# Nanobody design review: a bacterial GIY-YIG domain-containing protein

The nanobody covers a surface of this GIY-YIG domain-containing protein that combines a helical face, where hydrophobic side chains lie among charged ones, with a neighbouring strand and loop. All structures and binding effects here are computed predictions, not experimental results.

Target: MYFVYVLLSLKDKKFYIGFTYNVEKRLEQHNNGESKSTRPRRPFELVYYEGFKYKGDAINQELFYKSSQGRRMLKSRLKTVIERDKSTRGAGVANRNRL

Starting nanobody: QVQLVESGGGLVQAGGSLRLSCAASGRTSGVLLRGWFRQAPGKERDIVAAILIASGSPYYADSVKGRFTISRDNAKNTVYLQMNSLKPEDTAVYYCNAVILSETDFSTYESWGQGTQVTVSS

Computed backbone of the complex, before any changes:
Amino acid sequence: MYFVYVLLSLKDKKFYIGFTYNVEKRLEQHNNGESKSTRPRRPFELVYYEGFKYKGDAINQELFYKSSQGRRMLKSRLKTVIERDKSTRGAGVANRNRL
Amino acid sequence: QVQLVESGGGLVQAGGSLRLSCAASGRTSGVLLRGWFRQAPGKERDIVAAILIASGSPYYADSVKGRFTISRDNAKNTVYLQMNSLKPEDTAVYYCNAVILSETDFSTYESWGQGTQVTVSS
């Protein structure tokens, strides 16, 4: 199985979209700083993934999510994630506890 | 370690054409796909086109379908973006990238070029 996955950067509140064979291990690699491009954006939370039998289908979906249209679709499908971050991640800490 | 160098950007009138090139050097084995992204001022970096290196199968963002063509020359480790019928909204810095699939750690890794400016005047 080939996976397209979506991470939320807890630092900048933007998505990171990637492709992997192993979503759990790849999330660990990002949060351990093993990917140069995402290292300054840590920590990350896994918020969505899709499994595909064929690599070509996973790659096409990943590329779509890297477009403006694809990002809008992800935001519309992940409304709970977005609303939680707007309310300062569940209102439980520092600035978020004031909610 | 893949190094990528873009060329071919510049100023062009609306309706005109440009051809971008992206030469790859260094360790190019294991490259799964090569792509072009663009970033306009105040916007996120968006996919433009990509090509699977083994098959030559292309992908295009809807905004460029029918106007842009991605192609490859594997002997030169070079990817091209032919941009026709250019519009002012195509103005951006264009970046090429390479995606390497590591079979040993189940991950993709990306390398990026420095970018080349494309400016389309009306």

Numbering runs sequentially along each chain, without an antibody numbering scheme. The nanobody's CDR2 and framework meet the target's Ile59, Leu63, Phe64, Lys66 and Arg71, while CDR3 reaches across to its Phe19, Thr20, Tyr21 and Arg26. Every mutation is in the nanobody and is judged against the working design, the best so far.

## Trial 1

Leucine goes in place of Tyr59 in CDR2, with serine in place of Phe106 and tryptophan in place of Thr108 in CDR3. Tyr59 rests on target Leu63 and hydrogen-bonds to the Phe64 backbone, Phe106 lies along target Thr20 to Asn22, and Thr108 meets target Phe19 and Arg26.

Predicted affinity falls sharply, and no reliable pose emerges. Losing aromatic rings or crowding Phe19 could each be responsible. The starting design stays.

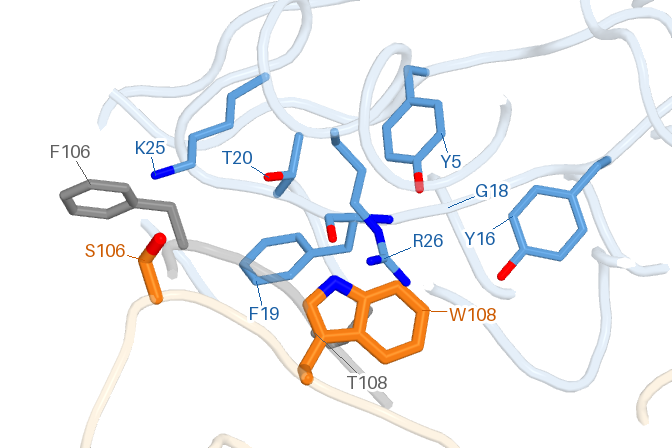
Trp108 and Ser106, laid onto the earlier pose near target Phe19, Thr20 and Arg26, with old side chains gray, new ones orange and target residues blue. In every panel, a dashed line is a polar contact in that particular model; the discussion ignores those that don't recur across predictions.

## Trial 2

This trial puts serine in place of Thr104, a CDR3 residue with no lasting target contact.

Predicted affinity is essentially unchanged, and the mutation is not kept. Ser104 also stays clear of the target. Some contacts of nearby Ser107 and Thr108 disappear, at no evident cost.

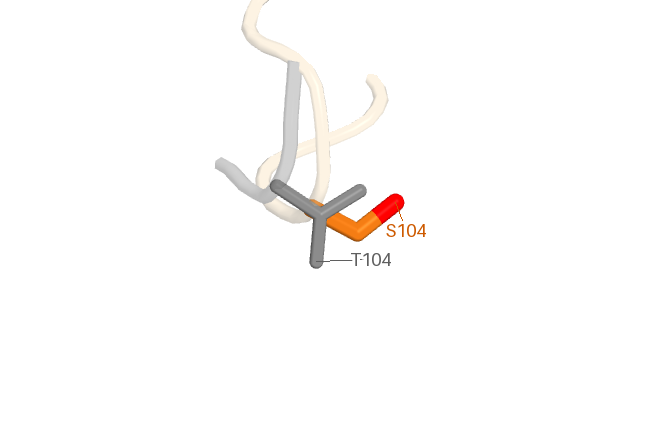
Serine in place of Thr104, with no target residue close enough to draw.

## Trial 3

The mutations are histidine in place of Leu52, phenylalanine in place of Tyr59 and histidine in place of Ser107. Leu52 only grazes target Ile59, Tyr59 holds target Leu63 and the Phe64 backbone, and Ser107 hydrogen-bonds to target Arg26 and Gln29.

The variant ranks higher and becomes the working design. His52 settles against target Gly56 and Ile59 and hydrogen-bonds to Asn60, while Phe59 trades its hydrogen bond for contact spanning Asn60, Leu63 and Phe64. His107 leans on target Arg26, though the hydrogen bonds from positions 107 and 108 are lost. Fuller coverage of the helix plausibly explains the gain, but no single mutation can be credited.

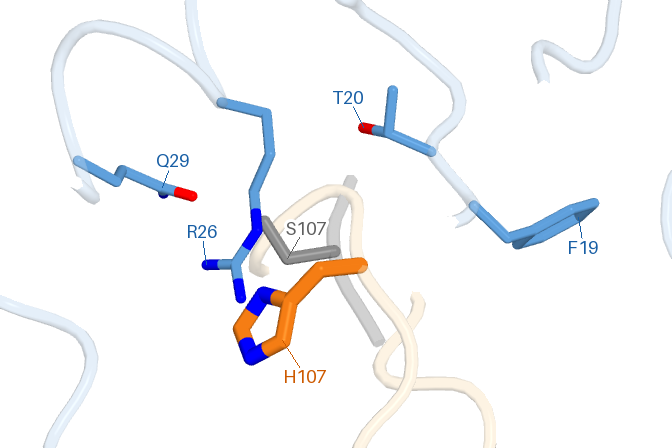
Histidine in place of Ser107, with target Phe19, Thr20, Arg26 and Gln29.

## Trial 4

Serine goes in place of Phe59, tyrosine in place of Leu101 and threonine in place of Phe106. Phe59 covers target Asn60, Leu63 and Phe64; in CDR3, Leu101 touches target Tyr21 and Lys55, and Phe106 follows target Thr20 to Asn22.

The set is expected to reduce affinity greatly and is dropped. The complex cannot be modelled with confidence. Serine would leave the helix's hydrophobic patch uncovered, although the CDR3 mutations may contribute.

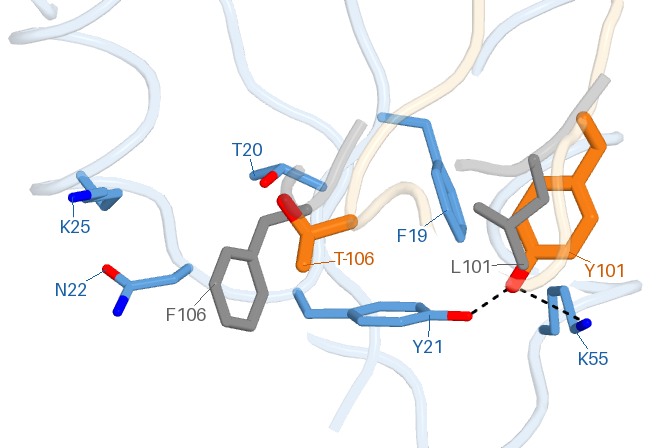
Thr106 and Tyr101, with target Thr20, Tyr21, Asn22 and Lys55.

## Trial 5

Here proline goes in place of Phe59, on the target's Leu63 patch, and valine in place of Phe106, beside target Tyr21 and Asn22.

This pair ranks far worse and is discarded. Pro59 has no stable contact and the nanobody shifts: its Leu33 leaves target Ile59 and Leu63, and its Arg34 and Phe37 move onto Leu63. Val106 keeps the backbone hydrogen bond to target Thr20, which suggests that more of the damage lies at position 59.

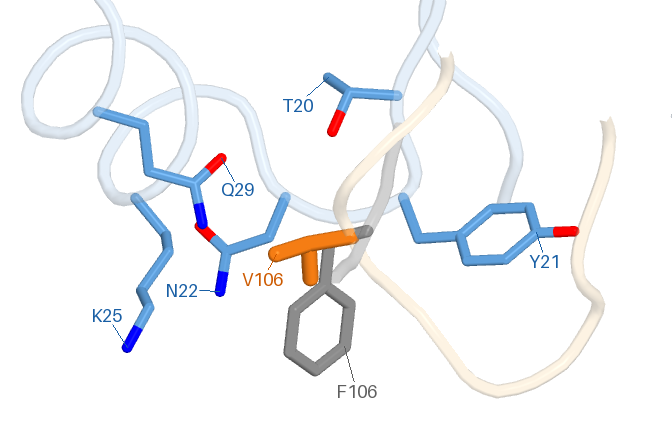
Valine in place of Phe106, with target Thr20, Tyr21, Asn22 and Lys25.

## Trial 6

The single mutation is aspartate in place of Glu110, a CDR3 residue that forms a salt bridge with target Lys66.

Predicted affinity holds level, so Glu110 stays. The shorter aspartate hardly reaches Lys66, implying that the salt bridge adds little.

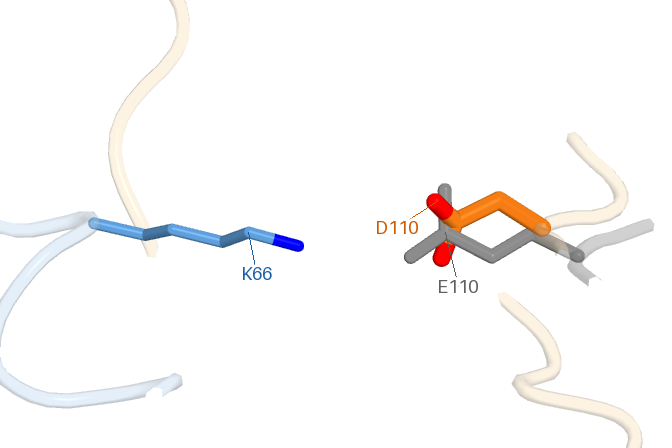
Aspartate in place of Glu110, beside target Lys66.

## Trial 7

Isoleucine goes in place of Leu33 in CDR1, phenylalanine in place of Glu103 and tyrosine in place of His107. Leu33 sits on target Ile59 and Leu63, Glu103 brushes target Tyr21, and His107 rests against target Arg26.

Predicted affinity is lower, and none is retained. Ile33 and Tyr107 keep their predecessors' partners, while Phe103 finds none. The nanobody's His52 loses its contact with target Gly56 and Ile59, and its Leu32 leaves Lys55, so a looser fit along the helix may be the cause.

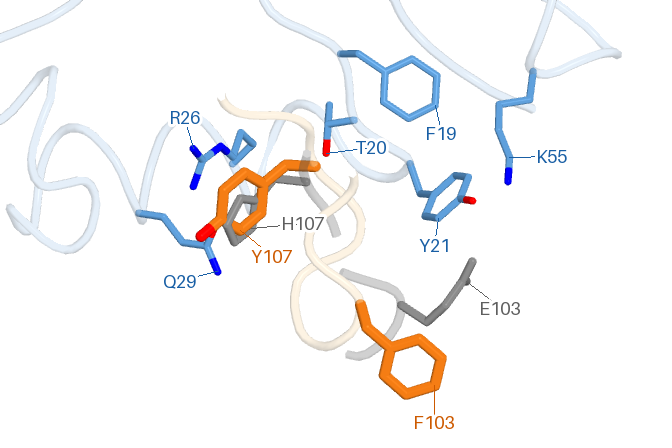
Tyr107 and Phe103, with target Tyr21, Arg26 and Lys55.

## Trial 8

CDR3 receives glutamine in place of Asp105, glutamine in place of Thr108 and tryptophan in place of Glu110. Asp105 skims target Gln29, Thr108 contacts target Phe19, and Glu110 pairs with target Lys66.

Predicted affinity falls steeply, with no dependable pose, and the working design stands. Since trial 6 suggests the salt bridge is dispensable, added bulk at 108 or 110, or the loss of two negative charges near a basic surface, seems a likelier cause.

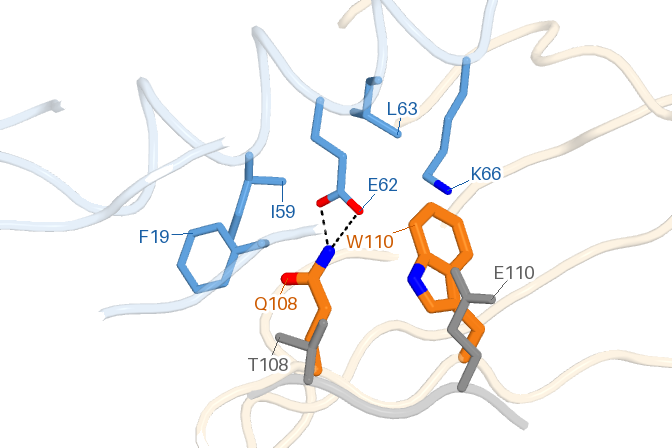
Gln108 and Trp110, with target Phe19, Glu62, Leu63 and Lys66.

## Trial 9

This trial tests glutamine in place of Val99, a CDR3 residue with no consistent target partner.

The mutation is expected to enhance affinity and joins the working design. Gln99 just reaches target Glu62 and Leu63. A longer side chain with an amide could suit the acidic Glu62, but such light contact only partly explains the gain.

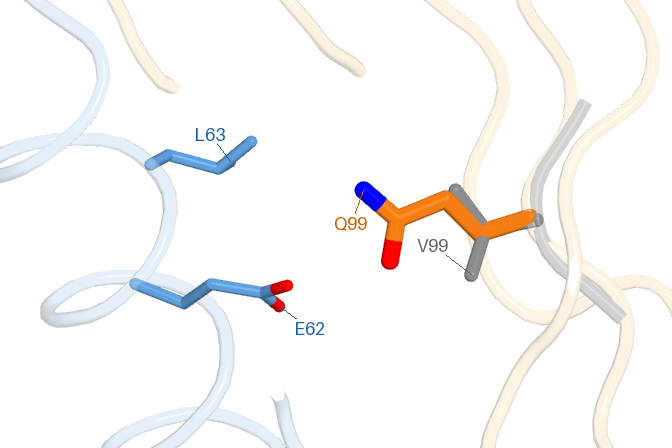
Glutamine in place of Val99, near target Glu62 and Leu63.

## Trial 10

Aspartate goes in place of Phe59, alanine in place of Leu101 and phenylalanine in place of His107. The old residues touch, respectively, the target's Leu63 patch, its Tyr21 and its Arg26, the last with a hydrogen bond.

The variant ranks far lower and is set aside. Asp59 and Ala101 lose hold of the target, Phe107 lies against target Thr20 and Arg26, and the pose shifts much as in trial 5. Both trials remove Phe59, hinting that its ring keeps the nanobody in register.

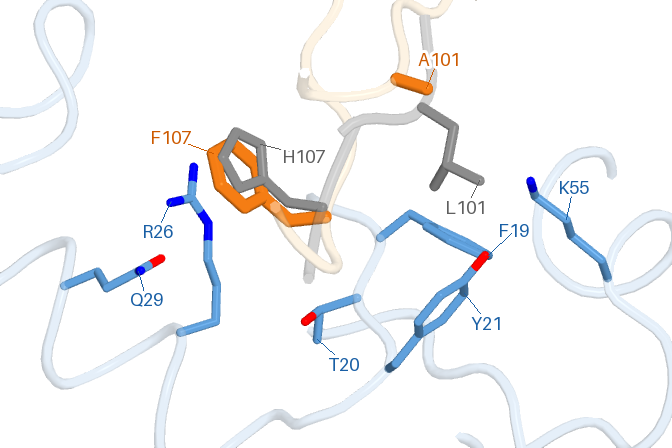
Phe107 and Ala101, with target Thr20, Tyr21, Arg26 and Lys55.

## Trial 11

CDR1 takes aspartate in place of Leu32 and valine in place of Leu33. Leu32 touches target Lys55 and Ile59, and Leu33 touches target Ile59 and Leu63.

The design ranks about the same, and both leucines stay. Asp32 forms a salt bridge with Lys55, while Val33 reaches only Ile59. The nanobody's Leu101 and Phe106 lose target Tyr21, but Leu101 gains Phe19 and Lys55. Gains and losses appear to cancel.

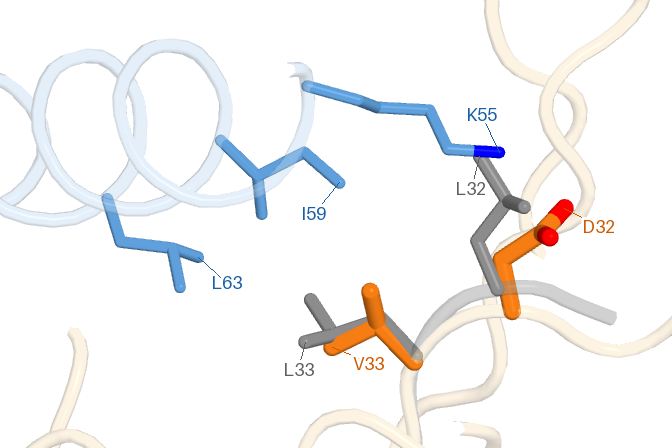
Val33 and Asp32, with target Lys55, Ile59 and Leu63.

## Trial 12

Methionine goes in place of Phe59, over target Asn60, Leu63 and Phe64, and tyrosine in place of Phe106, whose ring meets target Tyr21 and Lys25.

Predicted affinity is much lower, no trustworthy pose is found, and neither is kept. Flexible methionine may be a poor substitute for a flat ring, though the added hydroxyl at 106 could also matter.

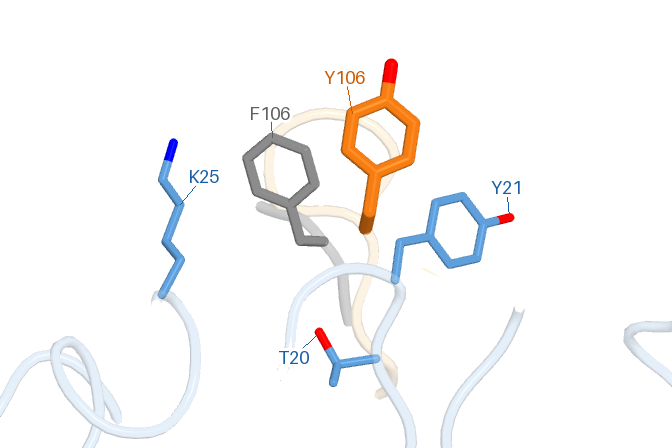
Tyrosine in place of Phe106, with target Thr20, Tyr21 and Lys25.

## Trial 13

The mutations are glycine in place of Phe106 and aspartate in place of Glu110. Phe106 hydrogen-bonds through its backbone to target Thr20 and Tyr21 and lays its ring against Tyr21 and Lys25; Glu110 pairs with target Lys66.

Predicted affinity rises, and both enter the working design. Gly106 preserves the backbone bonds, and Asp110 scarcely meets Lys66. The nanobody's His107 gains target Thr20, and its Ile47 gains Lys66. Asp110 alone was neutral in an earlier design, so glycine is the likelier contributor, perhaps by letting the loop settle against the strand.

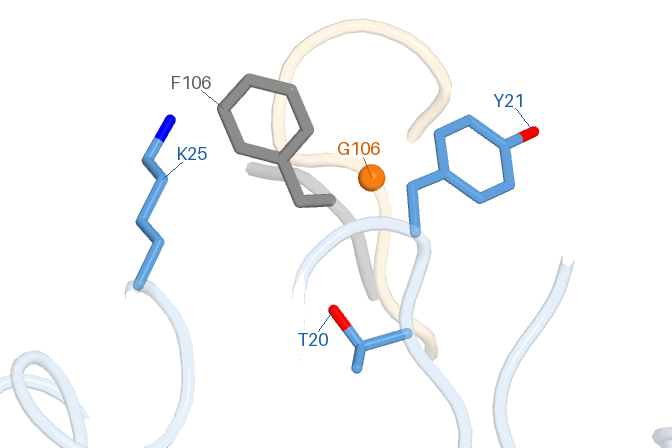
Glycine in place of Phe106, with target Thr20, Tyr21 and Lys25.

## Trial 14

Asparagine goes in place of Ala50 in CDR2, glutamate in place of Leu101 and glutamate in place of Asp110. Ala50 grazes target Leu63, Leu101 contacts target Tyr21 and Lys55, and Asp110 lies at the edge of target Lys66.

The combination ranks far worse, gives no credible pose and is dropped. Glu110 was tolerated before, so suspicion falls on the polar groups introduced beside Leu63 and Tyr21.

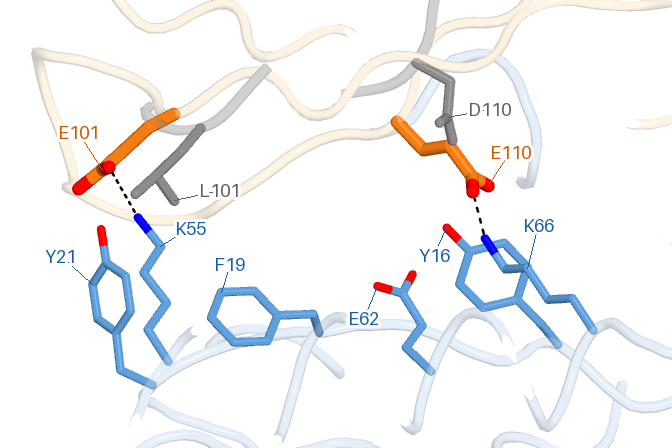
Glu101 and Glu110, with target Tyr21, Lys55, Glu62 and Lys66.

## Trial 15

Valine goes in place of Leu32, isoleucine in place of Leu33 and tryptophan in place of Leu101. Together, these leucines cover the target's Tyr21, Lys55, Ile59 and Leu63.

Predicted affinity falls heavily and the pose becomes uncertain, so the leucines remain. CDR1 tolerated other mutations in trial 11, making tryptophan's bulk a plausible cause, although Ile33 also appeared in the lower-ranking trial 7.

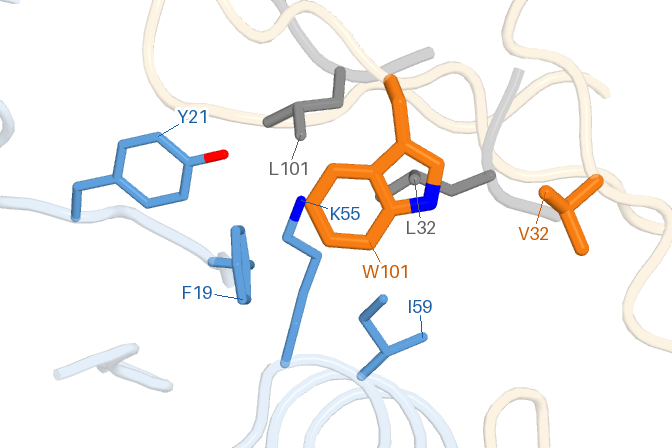
Trp101 and Val32, with target Phe19, Tyr21, Lys55 and Ile59.

## Trial 16

This trial places histidine in place of Phe59, the ring covering target Asn60, Leu63 and Phe64.

On its own, the mutation is expected to reduce affinity greatly, and Phe59 stays. His59 makes no lasting contact. The nanobody's Leu32 and Leu33 leave target Ile59, while its Arg34 pairs with target Glu62 but also approaches the like-charged Lys66. A smaller, more polar ring apparently cannot hold this patch.

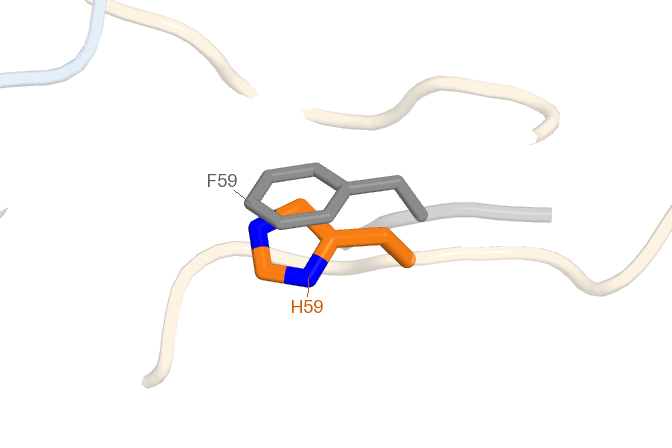
Histidine in place of Phe59, with the old binder laid onto the new pose and no target residue close enough to draw.

## The final design and what the target wants

The best design comes from trial 13. It carries His52, Phe59, Gln99, Gly106, His107 and Asp110, has a confidently modelled interface, and ranks far higher than the start.

Final nanobody: QVQLVESGGGLVQAGGSLRLSCAASGRTSGVLLRGWFRQAPGKERDIVAAIHIASGSPFYADSVKGRFTISRDNAKNTVYLQMNSLKPEDTAVYYCNAQILSETDGHTYDSWGQGTQVTVSS

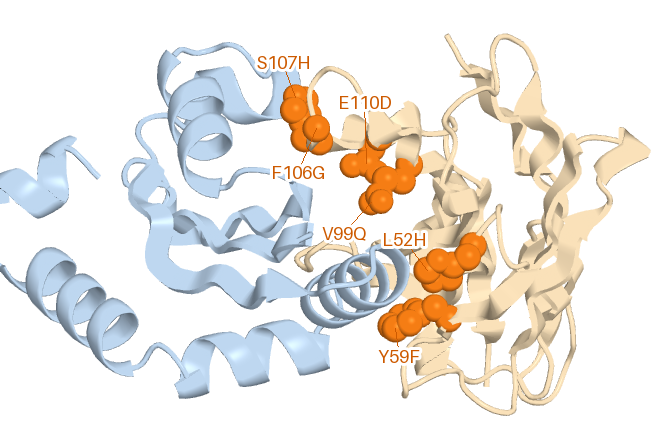
The final complex, with the target pale blue, the binder pale orange and side chains that differ from the start as orange spheres.

The predictions favor a large hydrophobic ring at nanobody position 59, over target Leu63 and Phe64. Every variant with neither phenylalanine nor tyrosine there ranks far worse, though only histidine is tested alone. Around it, the nanobody's Leu32, Leu33 and His52 cover target Ile59. Polar partners suit the helix's polar residues: in the final model, His52 hydrogen-bonds to target Asn60 and Gln99 to Glu62. The framework's Phe37, Ile47, Glu44 and Asp46 engage the target from Leu63 to Arg71, but remain untested.

Along target Phe19 to Tyr21, the predictions favor backbone hydrogen bonding at position 106, where glycine suffices, with His107 against target Arg26. They also favor keeping the mid-sized, hydrophobic Leu101 and the small Thr108, although their replacements are tested only in combination. The salt bridge to target Lys66 appears optional. Avoid small, polar or flexible residues at 59, and be wary of added bulk at 101, 108 and 110.